# Nanobody design against a Niabella thioredoxin domain-containing protein

Target sequence: MKYFLAFFFFFTVVNNPVPAQNNPSLIKDTAVIDKNSYAPDLEFFTDYSKINSLKQLREKLKGSPVFIDLWASWCGPCRREFYYKDSLDAFLKDQGVKMLYLSMDDEAHETQWKDLLKFLKMGGMHMRANTALQYDLSRIIWKQNGGFSIPRYILLSKEGTVLSNKMLRPSDGALLYQQIRSLLGK

Starting nanobody (both chains numbered sequentially): EVQLVESGGGLVQAGGSLRLSCAASGRTSGIFVVGWFRQAPGKERTFVARILAEAGSTYYADSVKGRFTISRDNAKNTVYLQMNSLKPEDTAIYYCAALSWEDERTLKTYWGQGTQVTVSS

Computed backbone of the complex, before any changes:
């Protein structure tokens, strides 16, 4: 079944393993990038690889409203929205709303996701959706079985309730900010 | 495939200047960002600066801000690191790195071989 093999994006049974353990240059180059190469305020959501459902994520996020950015390293339109990050961050902080970046990169792209965060110096709270969470989000947000369309933005209440799973974008500026205020009853 | 070749390293007295070059070749149209990293003796490789290929947006580590300038020459497929007011603690092997799109979804990191910068007191 082609979709089961999508875990490795059509990796053949011949599996061309990167013999990373037997290639000191590749191991050294990827392994020696200092953790301080991230933005100073970057945090990874604790145990993000073990969050398997939107319900589980919402439970862990209770306590504050949360604006969730569903993106991926390969998504050009998503990355273009990062131009508006500083303005959005200021507004969210003013409103007591937390920001969470939730990458839809698959497991095979864990390294490229992290490398991109380092090179872009992206701050804030970050996680990558594991396969189970991606399928749960696909089913709930997009009504599909593994398919999704990003960029996508979700707003959660402080109780973890999904106030909207199709928010305006950071580039919408004041219109987005008004939408957030309205949904939070402000 | 992308190949990166650094040049311009050398020995310089404290307070001096050097300009490093990173020449890119191969499939350069996919390059999204180019950065400089450095590895001091006995230390891990750390971020210095980067420049986005399209927007030209730059970012600098706090330790070099105001002294180093990253720039590019698109006609030559070359990124530069102008290093001014050098200090002994800038002594390191300097590596050029690029993130390049291999296809619509695959981003790959390429590294140069490094160039030694030694700043004597």

Every structure, outcome and statement about binding here is computationally predicted rather than measured.

## Arg50Tyr and Arg105Asn

The binder's Arg50 hydrogen-bonds to the backbone of target Phe119 and Leu120, while its Arg105 rests on target Trp74. What happens when both are replaced?

Prediction: The pair comes out far behind the starting design, with no reliable placement on the target. Shorter, neutral side chains may fail to reproduce these contacts, but this step cannot separate the two mutations.

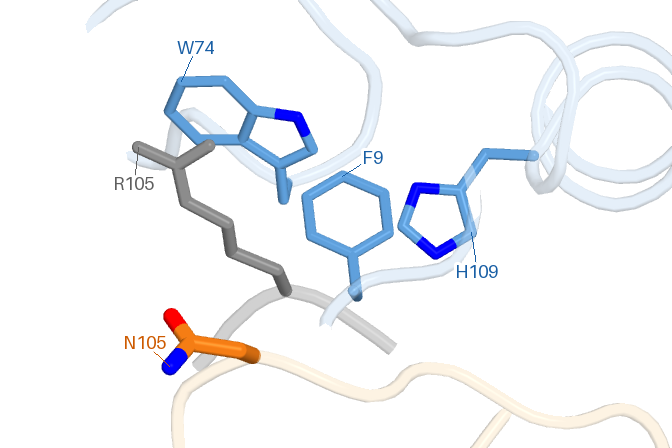
Arg105Asn near target Trp74 and His109, overlaid on the earlier pose, with the old side chain gray, the new one orange and target residues blue. Here and below, any dashes link polar atoms that lie close in one sampled model; a bond that most other predictions lack is treated as absent in the text.

## Thr109Tyr

In the binder's CDR3 loop, Thr109 hydrogen-bonds to target Asp115. How does tyrosine do here?

Prediction: It comes out behind. Tyr109 lies against target Asp115 and Phe119 without that bond, and binder Leu99 loses Asp115. The bulky ring may nudge the loop aside.

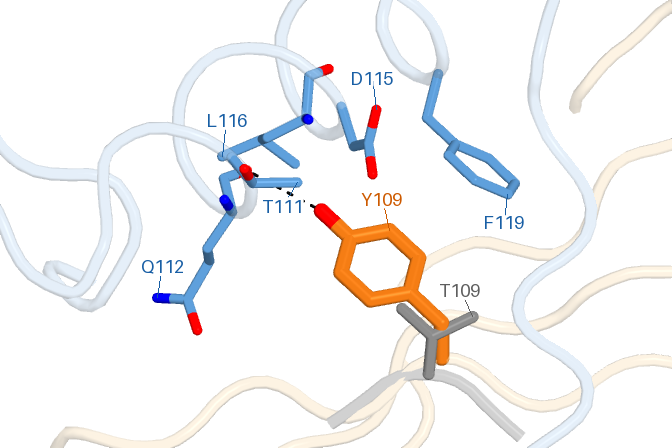
Thr109Tyr with target Asp115 and Phe119.

## Tyr59Arg and Leu99Phe

Binder Tyr59, in CDR2, leans on target Lys121, and binder Leu99 on target Asp115, Leu116 and Phe119. What do a positive charge and a larger hydrophobic group bring?

Prediction: The variant falls far behind. Arg59 forms a salt bridge with target Asp86 and Phe99 keeps leucine's partners, but binder Arg50 and Arg105 each lose a hydrogen bond. The shifted pose seems to cost more than it gains.

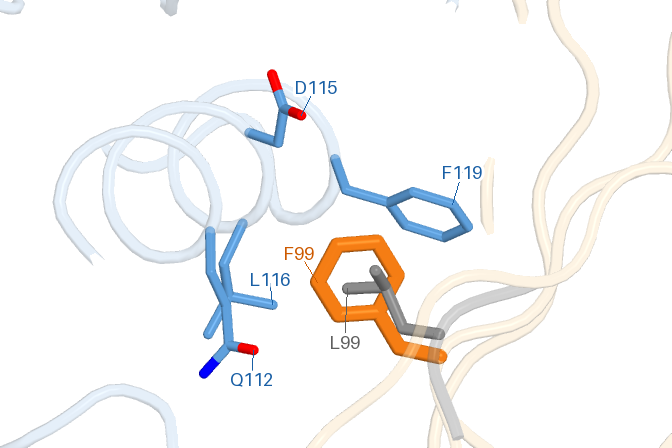
Leu99Phe with target Asp115, Leu116 and Phe119.

## Phe32Val and Glu104Ile

Phe32, in the binder's CDR1, sits against target Arg79, Leu116 and Leu120, while binder Glu104 only grazes target Trp74. Can branched aliphatic residues replace them?

Prediction: This pair lands far behind, with no dependable pose. Valine may be too small to span the ring's partners, though Ile104 could contribute.

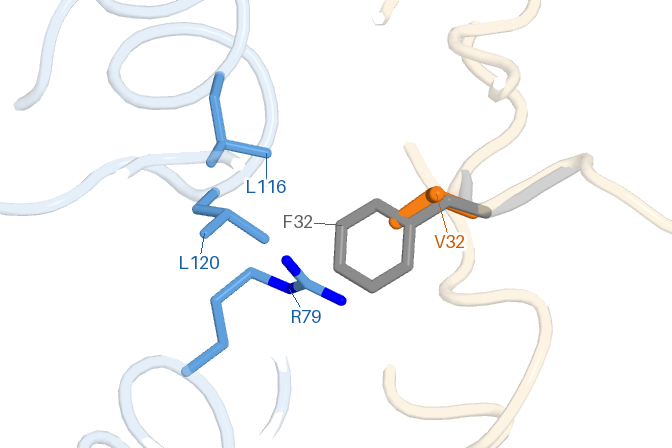
Phe32Val near target Arg79, Leu116 and Leu120, overlaid on the earlier pose.

## Tyr59Arg

What if only binder Tyr59, the neighbor of target Lys121, becomes arginine?

Prediction: The mutation comes out behind. The salt bridge to target Asp86 forms again, but binder Phe32 loses target Leu120, and binder Leu99 and Thr109 lose Asp115. The milder setback suggests that Leu99Phe added to the earlier one.

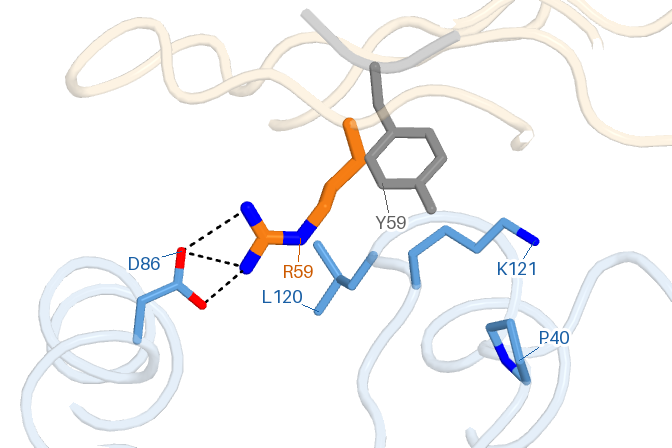
Tyr59Arg with target Asp86 and Lys121.

## Arg50Glu and Leu52Phe

In CDR2, binder Arg50 bonds to the target's backbone and Leu52 brushes target Leu120. What follows from reversing the charge of one and enlarging the other?

Prediction: The design ends far behind, its pose uncertain. Glutamate cannot donate hydrogen bonds to backbone carbonyls as arginine can, a plausible cause, although Phe52 is not tested alone.

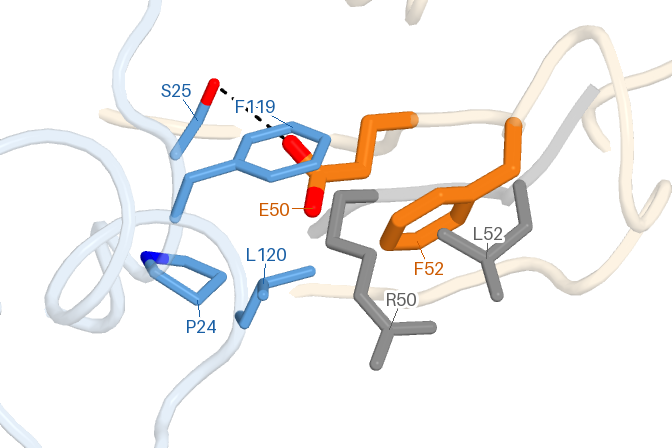
Arg50Glu and Leu52Phe with target Phe119 and Leu120.

## Leu99Ile and Arg105Glu

Binder Leu99 touches target Asp115, Leu116 and Phe119. Binder Arg105 rests on target Trp74 and bonds to Gln112 through its backbone. How do an isomer and a charge reversal fare?

Prediction: They come out about level with the current lead, which stays. Ile99 retains only Phe119, while binder Leu52 and Glu54 reach target Tyr83. Despite nearing target Asp106, Glu105 keeps both of arginine's contacts, so these apparently need no positive charge.

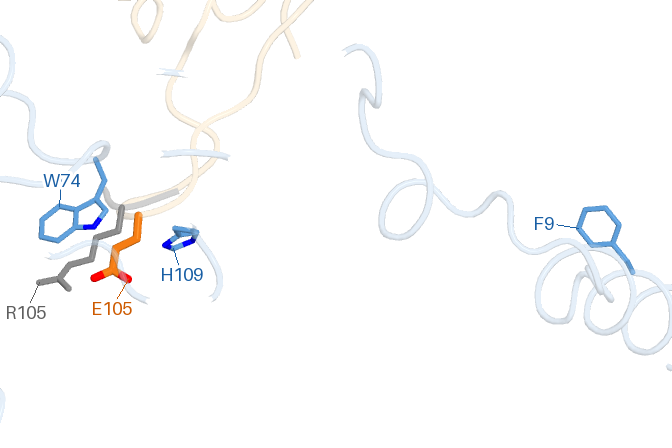
Arg105Glu with target Trp74 and His109.

## Phe32Tyr

What does adding a hydroxyl do to binder Phe32, the ring against target Arg79, Leu116 and Leu120?

Prediction: Tyrosine comes out ahead and is carried forward. It keeps all three partners and adds a hydrogen bond to Arg79, probably suiting a spot where hydrophobic surface meets polar groups.

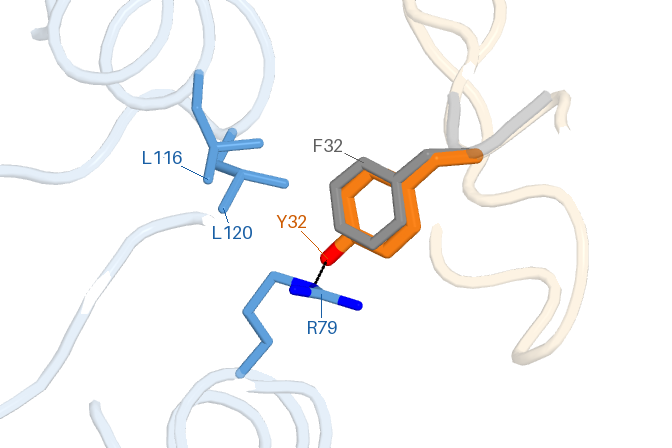
Phe32Tyr with target Arg79, Leu116 and Leu120, the old binder overlaid on the new pose.

## Arg50Met

Binder Arg50 both lies against target Phe119 and Leu120 and bonds to their backbone. Can methionine stand in?

Prediction: This single mutation drops the design far behind, leaving no trustworthy pose. Methionine is long and flexible but lacks arginine's charged, hydrogen-donating tip, which therefore seems important.

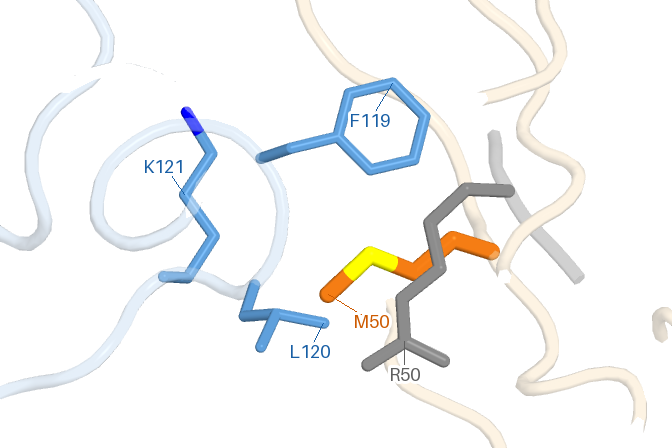
Arg50Met with target Phe119, Leu120 and Lys121.

## Arg50Pro and Tyr59Gly

Binder Arg50 and Tyr59 together cover the target from Phe119 to Lys121. What happens with much smaller residues?

Prediction: The result is far behind the current lead. Pro50 hardly reaches target Phe119, and Gly59 has no stable partner. Binder Tyr60 gains a backbone bond to target Lys121, apparently too little compensation.

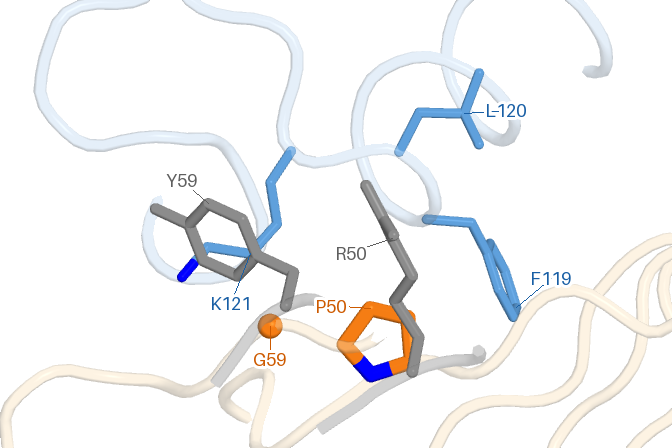
Arg50Pro and Tyr59Gly with target Phe119, Leu120 and Lys121.

## Ala53Trp and Trp101Phe

Binder Ala53 makes no lasting target contact, while Trp101 in CDR3 lies against target Ser73, Trp74 and Arg79. What if the first grows and the second shrinks?

Prediction: The pair comes out ahead and becomes the current lead. Phe101 keeps Trp74 and Arg79, Trp53 finds no steady partner, and binder Tyr32 loses its bond to Arg79. The contacts do not readily explain the gain.

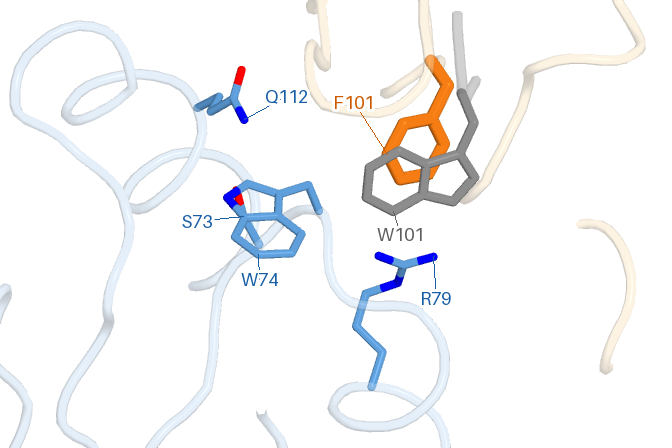
Trp101Phe with target Ser73, Trp74 and Arg79.

## Ala55Gly and Thr109Ile

Binder Ala55 skims target Tyr83, and binder Thr109 bonds to target Asp115 while touching Phe119. How do glycine and isoleucine compare?

Prediction: Together they come out behind. Gly55 loses its contact, Ile109 meets target Ile33 instead, and binder Leu99 lets go of Asp115. Either mutation might cause the unfavorable shift.

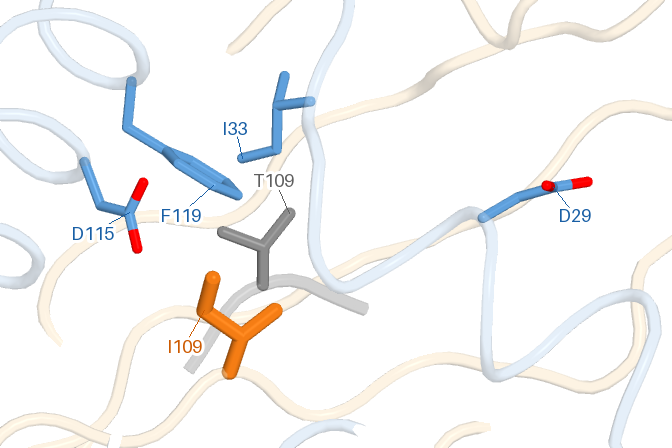
Thr109Ile with target Ile33, Asp115 and Phe119.

## Gly35Ala and Leu52Met

Binder Gly35 only brushes target Phe119, as binder Leu52 does target Tyr83 and Leu120. Does more reach matter?

Prediction: The variant finishes roughly even and is not kept. Ala35 settles against Phe119, Met52 against Leu120, and binder Tyr32 regains its bond to target Arg79. Added contact alone seems insufficient.

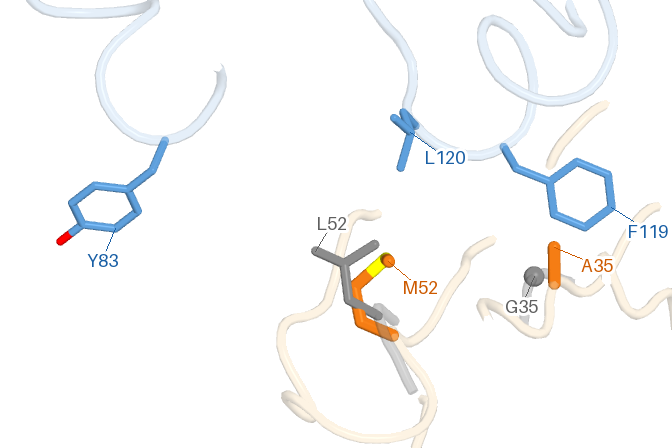
Gly35Ala and Leu52Met with target Tyr83, Phe119 and Leu120.

## Tyr59Ile and Leu99Asp

Binder Tyr59 rests on target Lys121, and binder Leu99 on target Asp115, Leu116 and Phe119. What do isoleucine and aspartate do in their places?

Prediction: They put the design far behind, without a credible pose. Asp99 would bring negative charge against a hydrophobic patch and beside Asp115, a likely penalty, though losing Tyr59 may also matter.

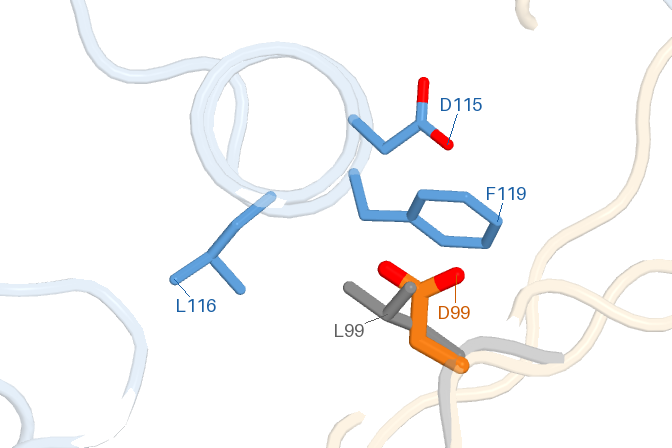
Leu99Asp near target Asp115, Leu116 and Phe119, overlaid on the earlier pose.

## Glu104Pro and Thr109Lys

In CDR3, binder Glu104 grazes target Trp74, and Thr109 contacts target Asp115 and Phe119. What comes of proline and lysine?

Prediction: This combination comes out ahead and is the new lead. Pro104's backbone hydrogen-bonds to target Arg79, while Lys109 merely skims target Phe11. Binder Tyr32 now reaches target Tyr83 and the backbone of Arg79, and binder Glu44 leaves the like-charged target Asp34. Proline may stiffen the loop usefully, but neither mutation is isolated.

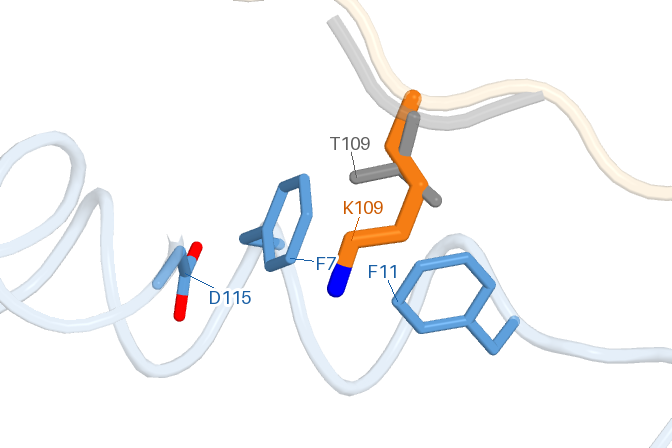
Thr109Lys with target Phe11 and Asp115, the old binder overlaid on the new pose.

## Tyr32Asp

Binder Tyr32 now touches target Arg79, Tyr83, Leu116 and Leu120. How does an acid compare beside that arginine?

Prediction: Aspartate comes out far behind. It forms a salt bridge with Arg79 but loses the other three partners, and binder Pro104 loses its hydrogen bond. Aromatic coverage appears to outweigh charge pairing here.

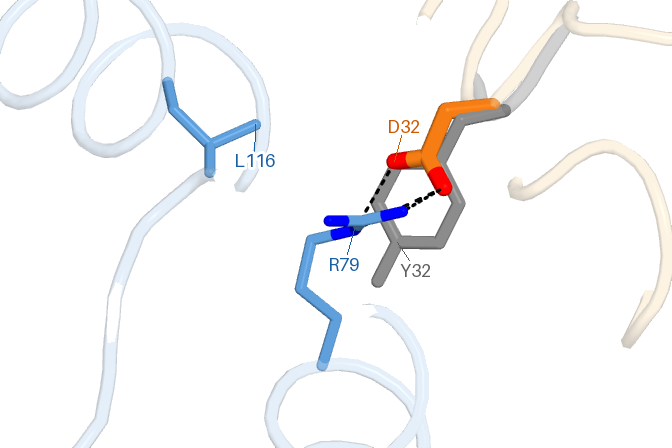
Tyr32Asp with target Arg79 and Leu116, the old binder overlaid on the new pose.

## Phe101Trp and Lys109Thr

Binder Phe101 lies against target Arg79 and Leu116, and binder Lys109 is just within reach of target Phe11. What if both revert to their starting residues?

Prediction: The double reversion trails far behind. Trp101 contacts target Trp74 and Arg79, and Thr109 recovers its bond to Asp115, but binder Tyr32 loses target Tyr83 and its bond to Arg79. At least one reverted residue seems to disfavor the lead's pose.

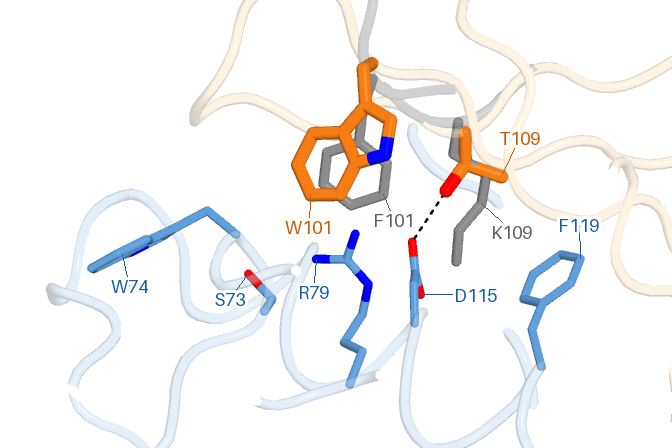
Phe101Trp and Lys109Thr with target Trp74, Arg79, Asp115 and Phe119, the old binder overlaid on the new pose.

## Leu107Thr and Lys109Gln

Binder Leu107 rests on target Gln112 and Leu116, with a backbone bond to Gln112, while binder Lys109 skims target Phe11. How do two neutral polar residues fare?

Prediction: They come out far behind. Thr107 adds a bond to Gln112 but loses Leu116, Gln109 scarcely meets target Asp115 and Phe119, and binder Pro104 loses its bond to Arg79. Reduced hydrophobic cover may be partly responsible.

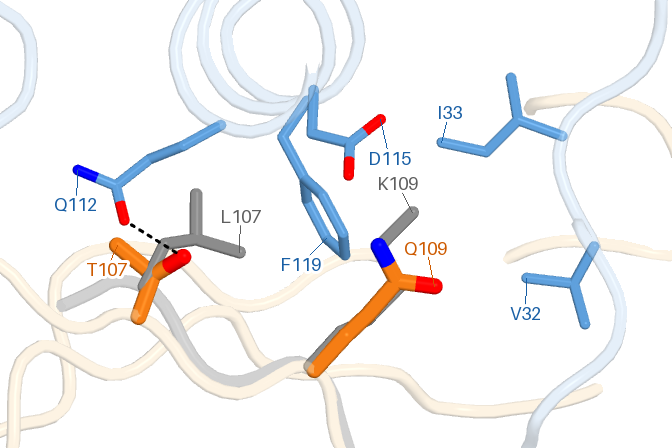
Leu107Thr and Lys109Gln with target Gln112, Asp115 and Phe119, the old binder overlaid on the new pose.

## The final design

The best design carries Phe32Tyr, Ala53Trp, Trp101Phe, Glu104Pro and Thr109Lys. It comes out far ahead of the start in the prediction, with a confidently modelled interface.

Final sequence: EVQLVESGGGLVQAGGSLRLSCAASGRTSGIYVVGWFRQAPGKERTFVARILWEAGSTYYADSVKGRFTISRDNAKNTVYLQMNSLKPEDTAIYYCAALSFEDPRTLKKYWGQGTQVTVSS

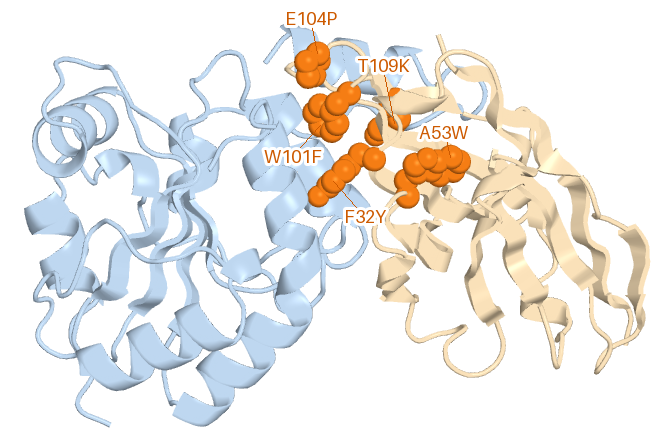
The final complex, with the target pale blue, the binder pale orange and side chains that differ from the start as orange spheres.

## What does this target want from a binder?

The predictions favor hydrophobic cover over target Leu116, Phe119 and Leu120, edged with hydrogen bonds. Binder position 32 does best with tyrosine, which spans both target leucines, Arg79 and Tyr83. Position 50 favors arginine, bonded to the target's backbone at Leu120, and every variant replacing it falls far behind.

The models also prefer binder Tyr59 against target Lys121, an aliphatic residue at 99 against Phe119, and Leu107 against Leu116. Backbone bonds from binder positions 104, 105 and 107 hold CDR3 to target Arg79 and Gln112. Phe101, Pro104 and Lys109 belong to the favored combination, as does Trp53 outside the interface, but their individual worth is unresolved.

The predictions argue against shrinking the ring at 32, putting an acid at 99, or trading the aromatic contacts at 32 and 59 for salt bridges.